Biochemist: The target is a response regulator receiver protein from Actinomycetota, possibly just one domain of it.

Target sequence: MARTVLVVDDEPHLRELAALSLERVGGFAVLTAGSAEECLAAVAEHGPDLVLLDAMMPGTDGPGTLARLRAAPAGAAVPVVFLTASVQRHQVAQLGALDVLGVLSKPFDPMELSAQVCGLAGWHGP

Starting binder: SPSFEELIDEILREHGREPRDLVRSVRSGEYPSDESREYAIIVLEVLKASEELRVRQNEGDEELREKYRRKVEAAERLIEELRRM

Predicted starting complex, target first:
């Protein structure tokens, strides 16, 4: 059975591209969320195998969303990968020091995103 | 202005992930199987969405936005043609 990835990004076009990439190229089942609140609800309801989490969102940002996930039983252990537009090494390092599998950059190559997720998760496929 | 074929070639080349068989099929219009045609549609849909994002990300550079817009239109047309086959 295919693993489920939850894509969390407030920008609807980027969210759609990531979802299309993971689903069509990667063969993953994909859920989407546009906010921290939607992310928490989706994790509690669906139990995705990984959350691809935008580092920068209005209201509660990526690090804040991660903290809220870890405080809730349903999100305590779910693997998280950040997606960030930052090119600053110290900012990427700060994100990578949180309880995440890694940090991927924006813009991403839509033909490579699934392989990058698999590499960070230790998966051989969906 | 660039031709339809040139725009499609640019889309496929810029993303660097096209299989050689896909490029040959797109240029010739001949697909070895329904599966190869369906795969071409998937790749084009993903690359079209990537070009659409580039249009939105380049606010303030109208020459660049128009370049990406023409690629979006070319991809849309090819996808429609493949679906009719």
């Amino acid at each position: 059975m295919a693993r489920t990835v939850l894509v969390v990004d407030d920008e609807p076009h980027l969210r759609e591209l990531a979802a299309l990439s993971l689903e069509r190229v990667g063969g993953f089942a994909v859920l989407t969320a546009g906010s921290a609140e939607e992310c928490l609800a989706a994790v509690a309801e669906h139990g995705p195998d990984l959350v691809l989490l935008d580092a920068m969102m209005p209201g509660t940002d990526g690090p804040g969303t991660l903290a809220r996930l870890r405080a809730a039983p349903a999100g305590a252990a779910v693997p998280v990968v950040f997606l960030t537009a930052s090119v600053q090494r110290h900012q990427v390092a700060q994100l990578g020091a949180l309880d995440v599998l890694g940090v991927l950059s924006k813009p991403f190559d839509p033909m490579e995103l699934s392989a990058q997720v698999c590499g960070l998760a230790g998966w051989h496929g969906p | 202005s660039p031709s339809f074929e040139e725009l499609i070639d640019e889309i496929l080349r810029e993303h660097g992930r096209e299989p050689r068989d896909l490029v040959r099929s797109v240029r010739s219009g001949e697909y070895p199987s329904d599966e190869s045609r369906e795969y071409a549609i998937i790749v084009l849909e993903v690359l079209k969405a990537s070009e659409e994002l580039r249009v939105r990300q380049n606010e303030g550079d109208e020459e660049l936005r128009e370049k990406y817009r023409r690629k979006v239109e070319a991809a849309e047309r090819l996808i429609e043609e493949l679906r009719r086959m």

Structural biologist: Every structure is computed, and every verdict on binding comes from a predicted score for the interface, not a measurement.

Biochemist: How does L47->V, in the binder's third helix, fare?

Structural biologist: It is inferior to the start by the score. Valine is shorter than leucine and less suited to a helix, but neither design has a reliable placement on the target, so contacts cannot explain the drop.

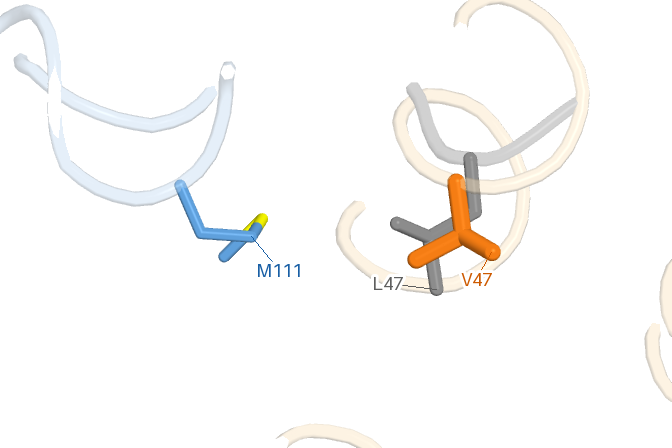
Binder L47->V near target M111, with the old side chain gray, the new one orange and target residues blue. The close-ups each come from a single predicted structure, whose polar contacts are dashed; the discussion ignores those that don't recur across predictions.

Biochemist: What about S50->L/R56->L, in the same helix?

Structural biologist: That candidate is predicted to bind worse. Two hydrophobic side chains replace a small polar one and a positive one, and the binder still finds no definite position.

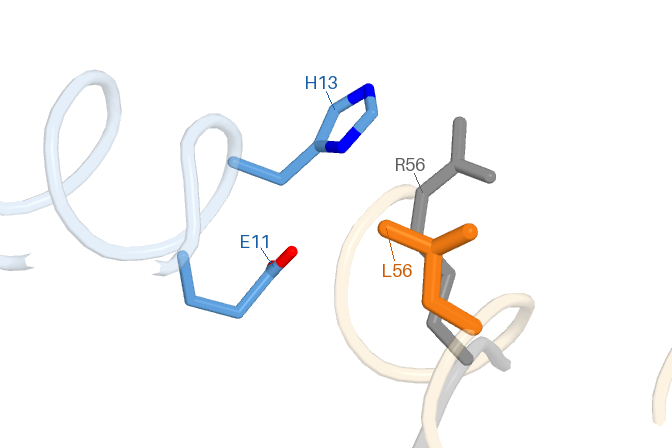
Binder R56->L with target E11 and H13.

Biochemist: And E45->K/S50->E, also in helix 3?

Structural biologist: By the score it is inferior. The pair reverses one charge and introduces another, but with the docking uncertain I cannot blame either.

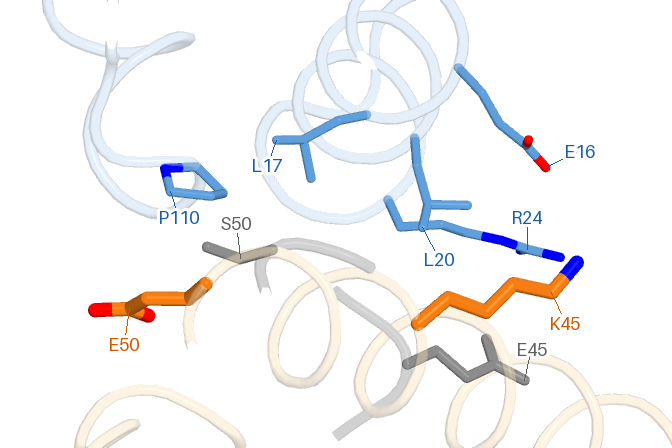
Binder E45->K/S50->E with target E16, L17, L20, R24 and P110.

Biochemist: What does R17->H/E45->L do?

Structural biologist: Predicted binding is worse. Helices 2 and 3 each give up a charged side chain, and again there is no trustworthy interface to interpret.

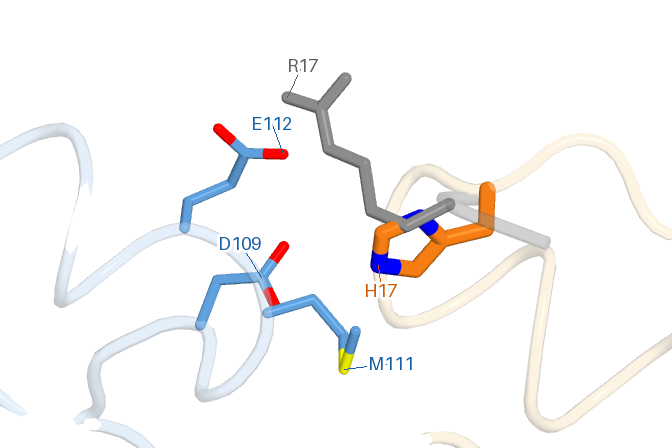
Binder R17->H with target D109, M111 and E112.

Biochemist: How about S33->D/V46->L?

Structural biologist: It is inferior by the score, so the start remains the running best. A loop gains a negative charge and helix 3 a larger hydrophobic group, while the binder's placement stays unresolved.

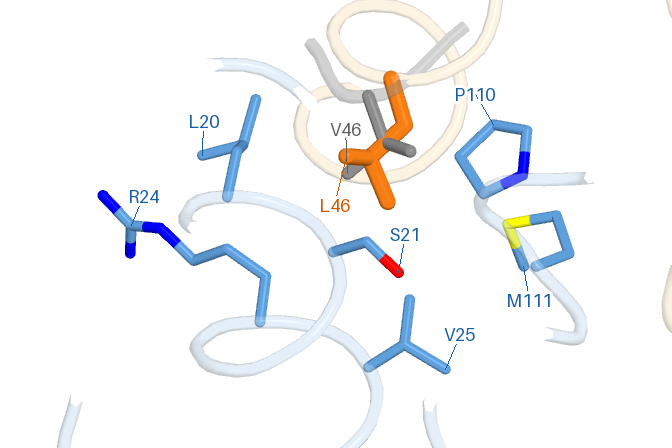
Binder V46->L with target L20, S21, R24, V25, P110 and M111.

Biochemist: What happens with P19->N/R56->H?

Structural biologist: This candidate is predicted to bind better and becomes the running best. The binder now settles into a defined position. Its H56, in helix 3, hydrogen bonds to the target's E11 and rests against the target's H13, plausibly because histidine offers both polar nitrogens and a flat ring. N19, in helix 2, has no consistent contact, though removing a proline could alter the backbone. This pair alone cannot divide the credit.

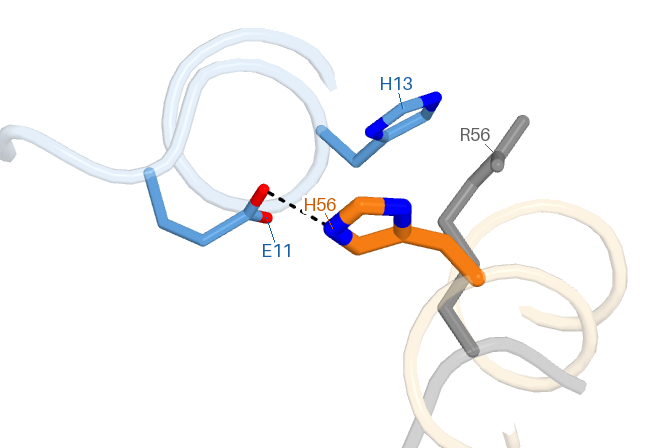
Binder R56->H with target E11 and H13.

Biochemist: From there, what does E45->W/S50->Y give?

Structural biologist: A far inferior candidate by the score. In the running best, the binder's E45 forms a salt bridge with the target's R24, and its S50 lies against the target's L17. With the two aromatics, the model can no longer place the binder reliably. Tryptophan cannot supply the negative charge, and tyrosine may be too bulky for serine's space. Either could be responsible.

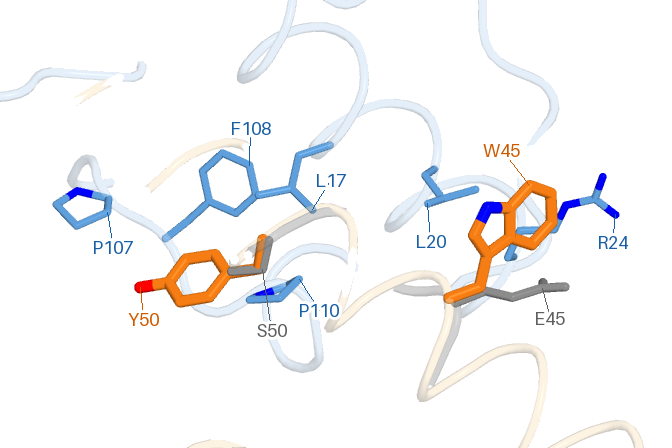
Binder E45->W/S50->Y with target L17, L20, R24, P107, F108 and P110.

Biochemist: And E18->G/N19->L, in helix 2?

Structural biologist: It is predicted to bind much worse. The docking becomes uncertain, although the binder's E18 only grazes the target's E112 beforehand and N19 has no regular partner. Such sparse contacts do not explain the loss. Glycine may loosen the helix, but that is a guess.

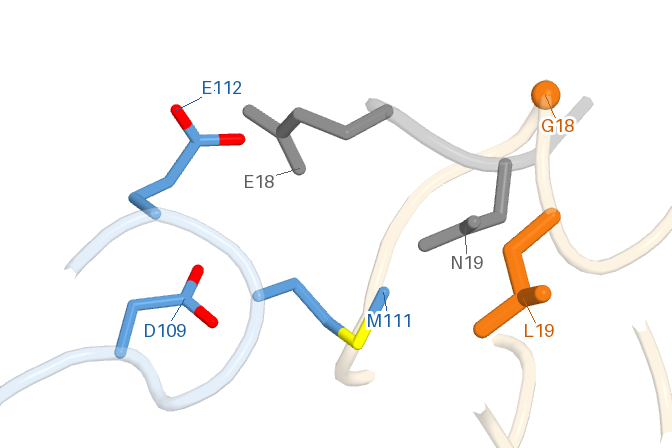
Binder E18->G/N19->L laid onto the earlier design's pose, with target D109, M111 and E112.

Biochemist: What about E5->D, in helix 1?

Structural biologist: It is superior by the score, and D5 is carried into the new running best. The side chain keeps its charge and shortens by one carbon. Neither version makes lasting contact with the target, so the contacts leave this gain unexplained.

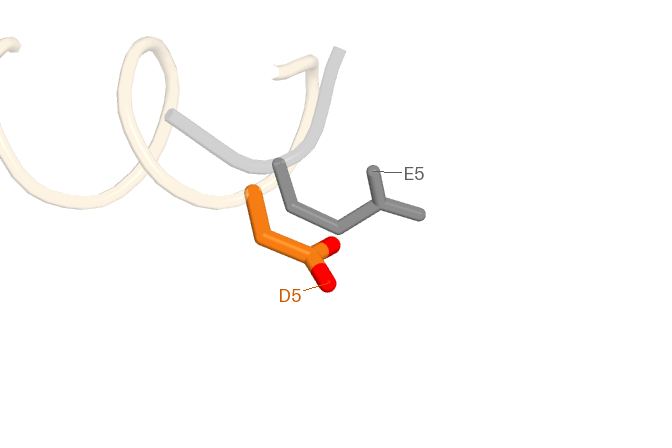
Binder E5->D, with no target residue close enough to be drawn.

Biochemist: What does H56->R do on that background?

Structural biologist: Predicted binding is far worse. In this running best, the binder's H56 rests against the target's H13, with no hydrogen bond to E11 evident any longer. Arginine keeps the H13 contact and even adds a hydrogen bond to it, but elsewhere the binder's E18 comes close to the target's E112, both negative. I infer that the compact ring seats the binder better than the long, charged chain. This lone substitution supports keeping histidine, and shows that an extra hydrogen bond need not help.

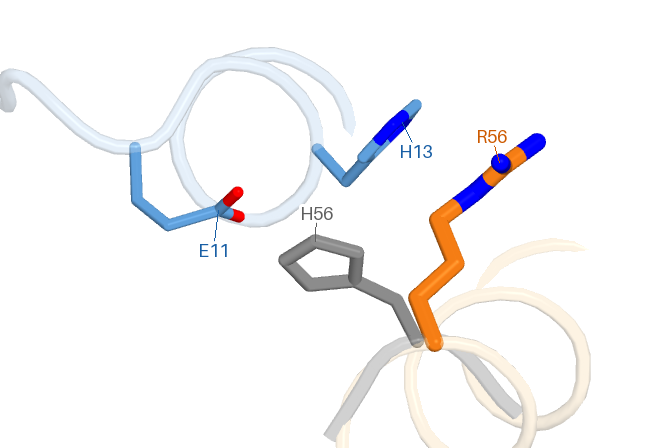
Binder H56->R with target E11 and H13.

Biochemist: How does L47->R/A49->S fare, in helix 3?

Structural biologist: It is far inferior by the score. The binder's L47 nestles against the target's M111, which arginine only skims. S49, like the alanine, just brushes the target's L17 and L20.

Elsewhere, the binder's H15 loses its hydrogen bond to the target's D109 and its contact with M111, and the binder's V46 leaves the target's V25. The binder's Y39 and I42 pick up M111 and V25 respectively, while its R83 approaches the target's R24, positive against positive. A charge beside the hydrophobic methionine may be shifting the interface, though S49 could contribute.

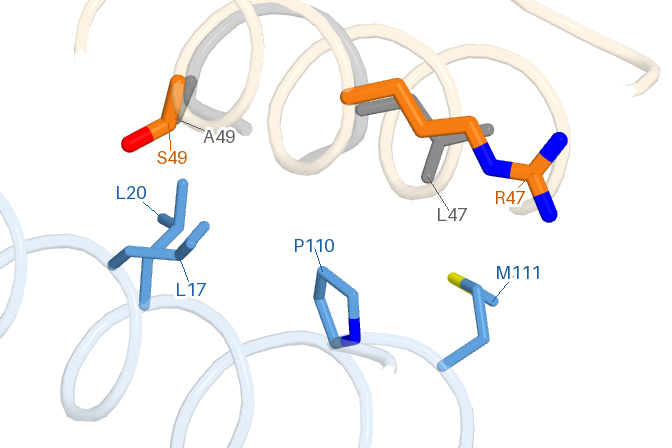
Binder L47->R/A49->S with target L17, L20, P110 and M111.

Biochemist: And V46->I/L53->V, along the same helix?

Structural biologist: That is predicted to bind far worse. The binder's V46 fits among the target's L20, V25, P110 and M111, and isoleucine loses V25. V53 keeps the leucine's contacts with the target's H13 and L14 and adds L17. The binder's H15 gains the target's P110, but its V43 and L47 both lose M111. All these substituted side chains are hydrophobic, which suggests that shape matters here as well as chemistry.

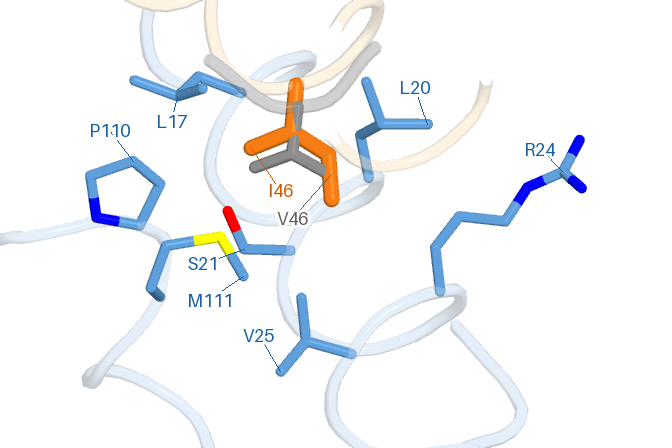
Binder V46->I with target L17, L20, S21, R24, V25, P110 and M111.

Biochemist: What about L53->R alone?

Structural biologist: By the score it is much inferior, and the binder's position is no longer well defined. Its L53 lies against the target's H13 and L14, and a long, charged side chain probably suits that partly hydrophobic surface poorly.

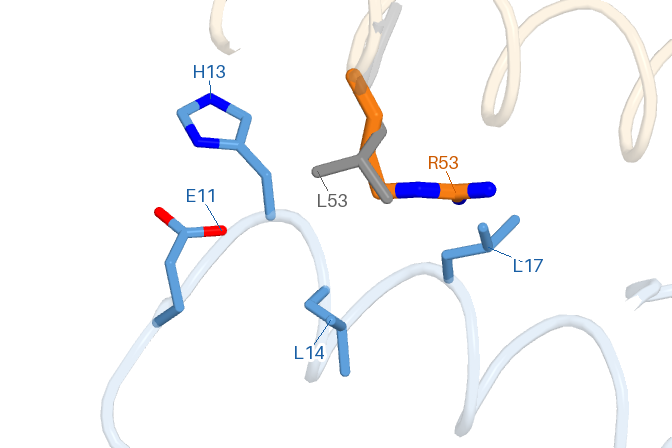
Binder L53->R laid onto the earlier design's pose, with target E11, H13, L14 and L17.

Biochemist: What comes of V43->D/L53->M?

Structural biologist: Far worse predicted binding, again without a dependable placement. The binder's V43, in helix 3, normally touches the target's M111, where burying an aspartate would likely be costly. Methionine stays hydrophobic but lacks leucine's branched shape against the target's H13 and L14. Their effects cannot be separated.

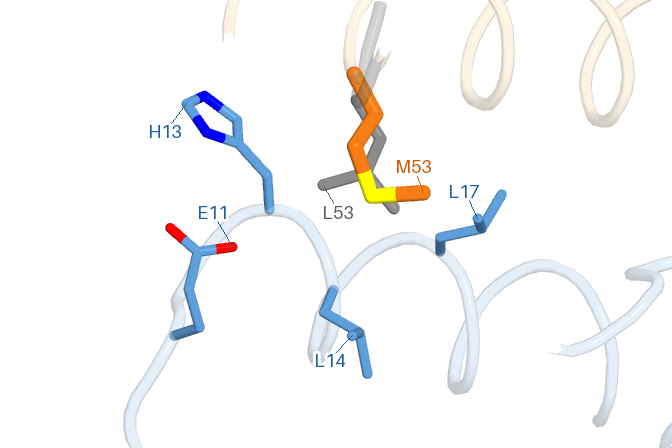
Binder L53->M with target E11, H13, L14 and L17.

Biochemist: How does P2->E/V72->A do?

Structural biologist: It is far inferior by the score. Neither position, in the binder's opening loop and helix 4, holds on to the target before or after. The binder's E18 does again approach the like-charged target E112, so an indirect shift is possible, but the contacts hardly account for so large a drop.

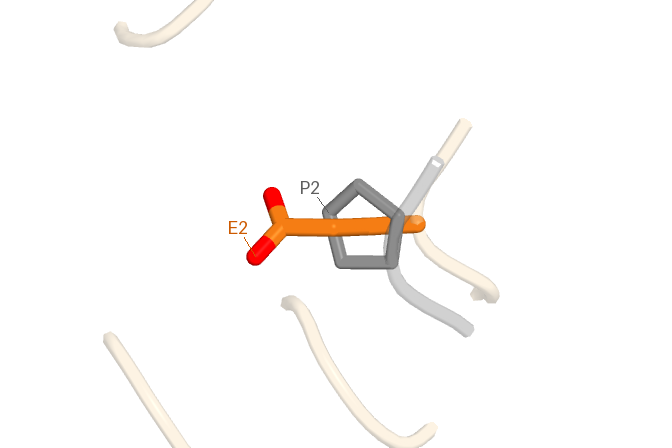
Binder P2->E, with no target residue close enough to be drawn.

Biochemist: What about E14->D/S50->N?

Structural biologist: This one is predicted to bind far better, and both substitutions enter the running best. In helix 3, the binder's N50 keeps serine's contact with the target's L17 and also reaches P110. Its modest extra size may fill a gap between them. D14, in a binder loop, only grazes the target's D109, as the glutamate does, but the neighbouring H15 now packs against D109. The gain belongs to the pair.

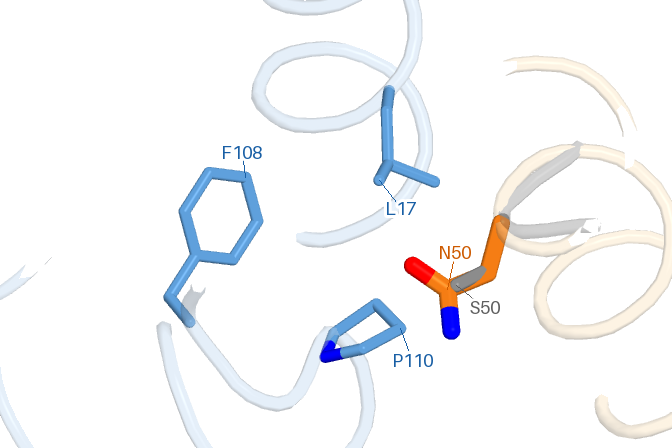
Binder S50->N with target L17, F108 and P110.

Biochemist: And D14->E alone, keeping N50?

Structural biologist: It is inferior by the score, so aspartate makes a contribution of its own. Both acids make only glancing contact with the target's D109, which does not explain the difference. Perhaps the shorter one better suits the loop carrying the binder's H15.

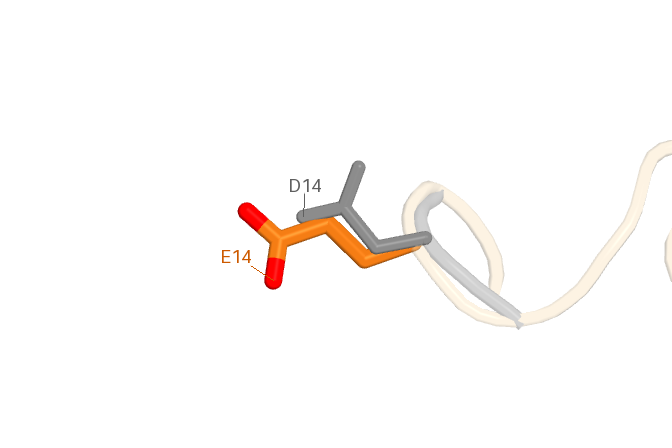
Binder D14->E, with no target residue close enough to be drawn.

Biochemist: What does D14->E/L47->V give?

Structural biologist: Much worse predicted binding. The binder's position 14 drifts from the target's D109, and V47 loses leucine's contact with the target's M111. The binder's H15 also loses its hydrogen bond and packing with D109, along with its M111 contact. Since D14->E alone costs less, valine probably adds to the damage by being too short to reach the methionine.

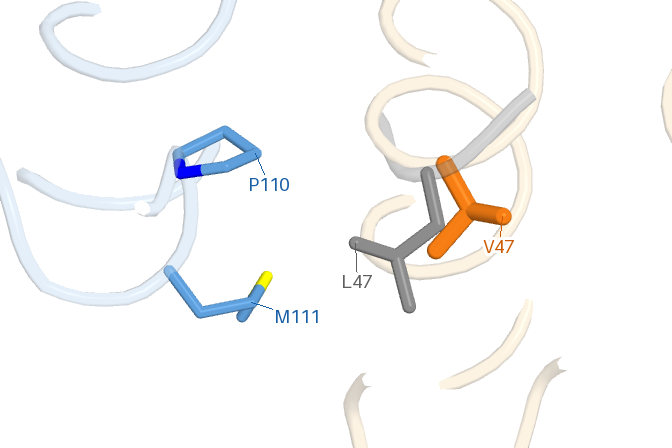
Binder L47->V with target P110 and M111.

Biochemist: And D14->E/L44->M?

Structural biologist: By the score it is far inferior. The binder's E14 still skims the target's D109, and position 44, in helix 3, has no stable target contact as either residue. Yet the binder's V46 loses the target's M111. The drop exceeds that of D14->E alone, so methionine may be disturbing how the helix sits.

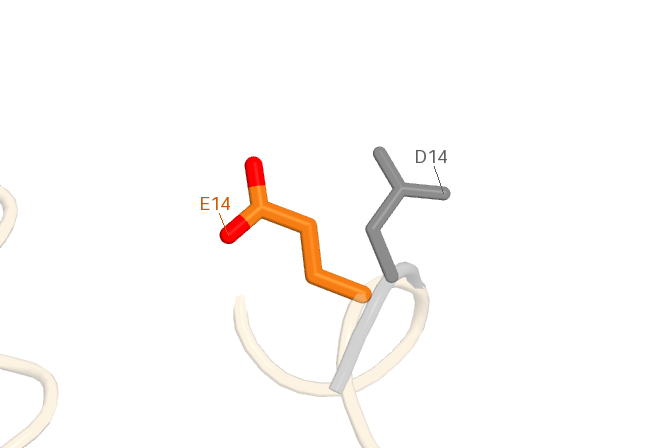
Binder D14->E, with no target residue near enough to appear.

Biochemist: Which design is best overall?

Structural biologist: The one carrying E5->D/E14->D/P19->N/S50->N/R56->H. It is predicted to bind far better than the start, with a confidently modelled interface.

Final binder: SPSFDELIDEILRDHGRENRDLVRSVRSGEYPSDESREYAIIVLEVLKANEELRVHQNEGDEELREKYRRKVEAAERLIEELRRM

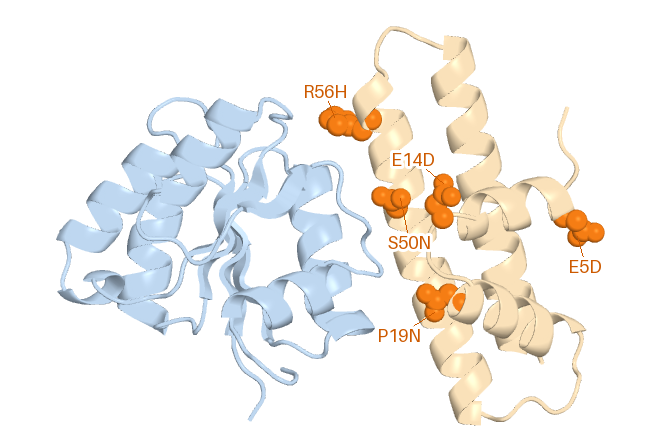
The whole final complex, with the target pale blue, the binder pale orange and side chains that differ from the start as orange spheres.

Biochemist: So what does this target want from a binder?

Structural biologist: The predictions favor a helix laying closely fitted hydrophobic side chains across the target's helical and loop residues. The binder's V46 sits among L20, V25, P110 and M111, its V43 and L47 flank M111, and its L53 covers H13 and L14. The modestly sized, neutral N50 spans the target's L17 and P110.

Around that core, they favor the binder's acidic E45 pairing with the target's R24, which I42 also contacts, and a histidine at 56 against the target's H13. The binder's loop residue H15 hydrogen bonds to the target's D109 and lies against both D109 and M111, with aspartate preferred over glutamate beside it at 14. D5 is favored too, for no visible reason.

They disfavor arginine at 53 or 56 and shortening L47. With less certainty, because the evidence comes from paired substitutions, they also argue against charges at 43 or 47, aromatic bulk at 45 and 50, and resizing V46. Like charges drawing together and lost contacts with the target's M111 recur among the inferior candidates, and both are worth avoiding.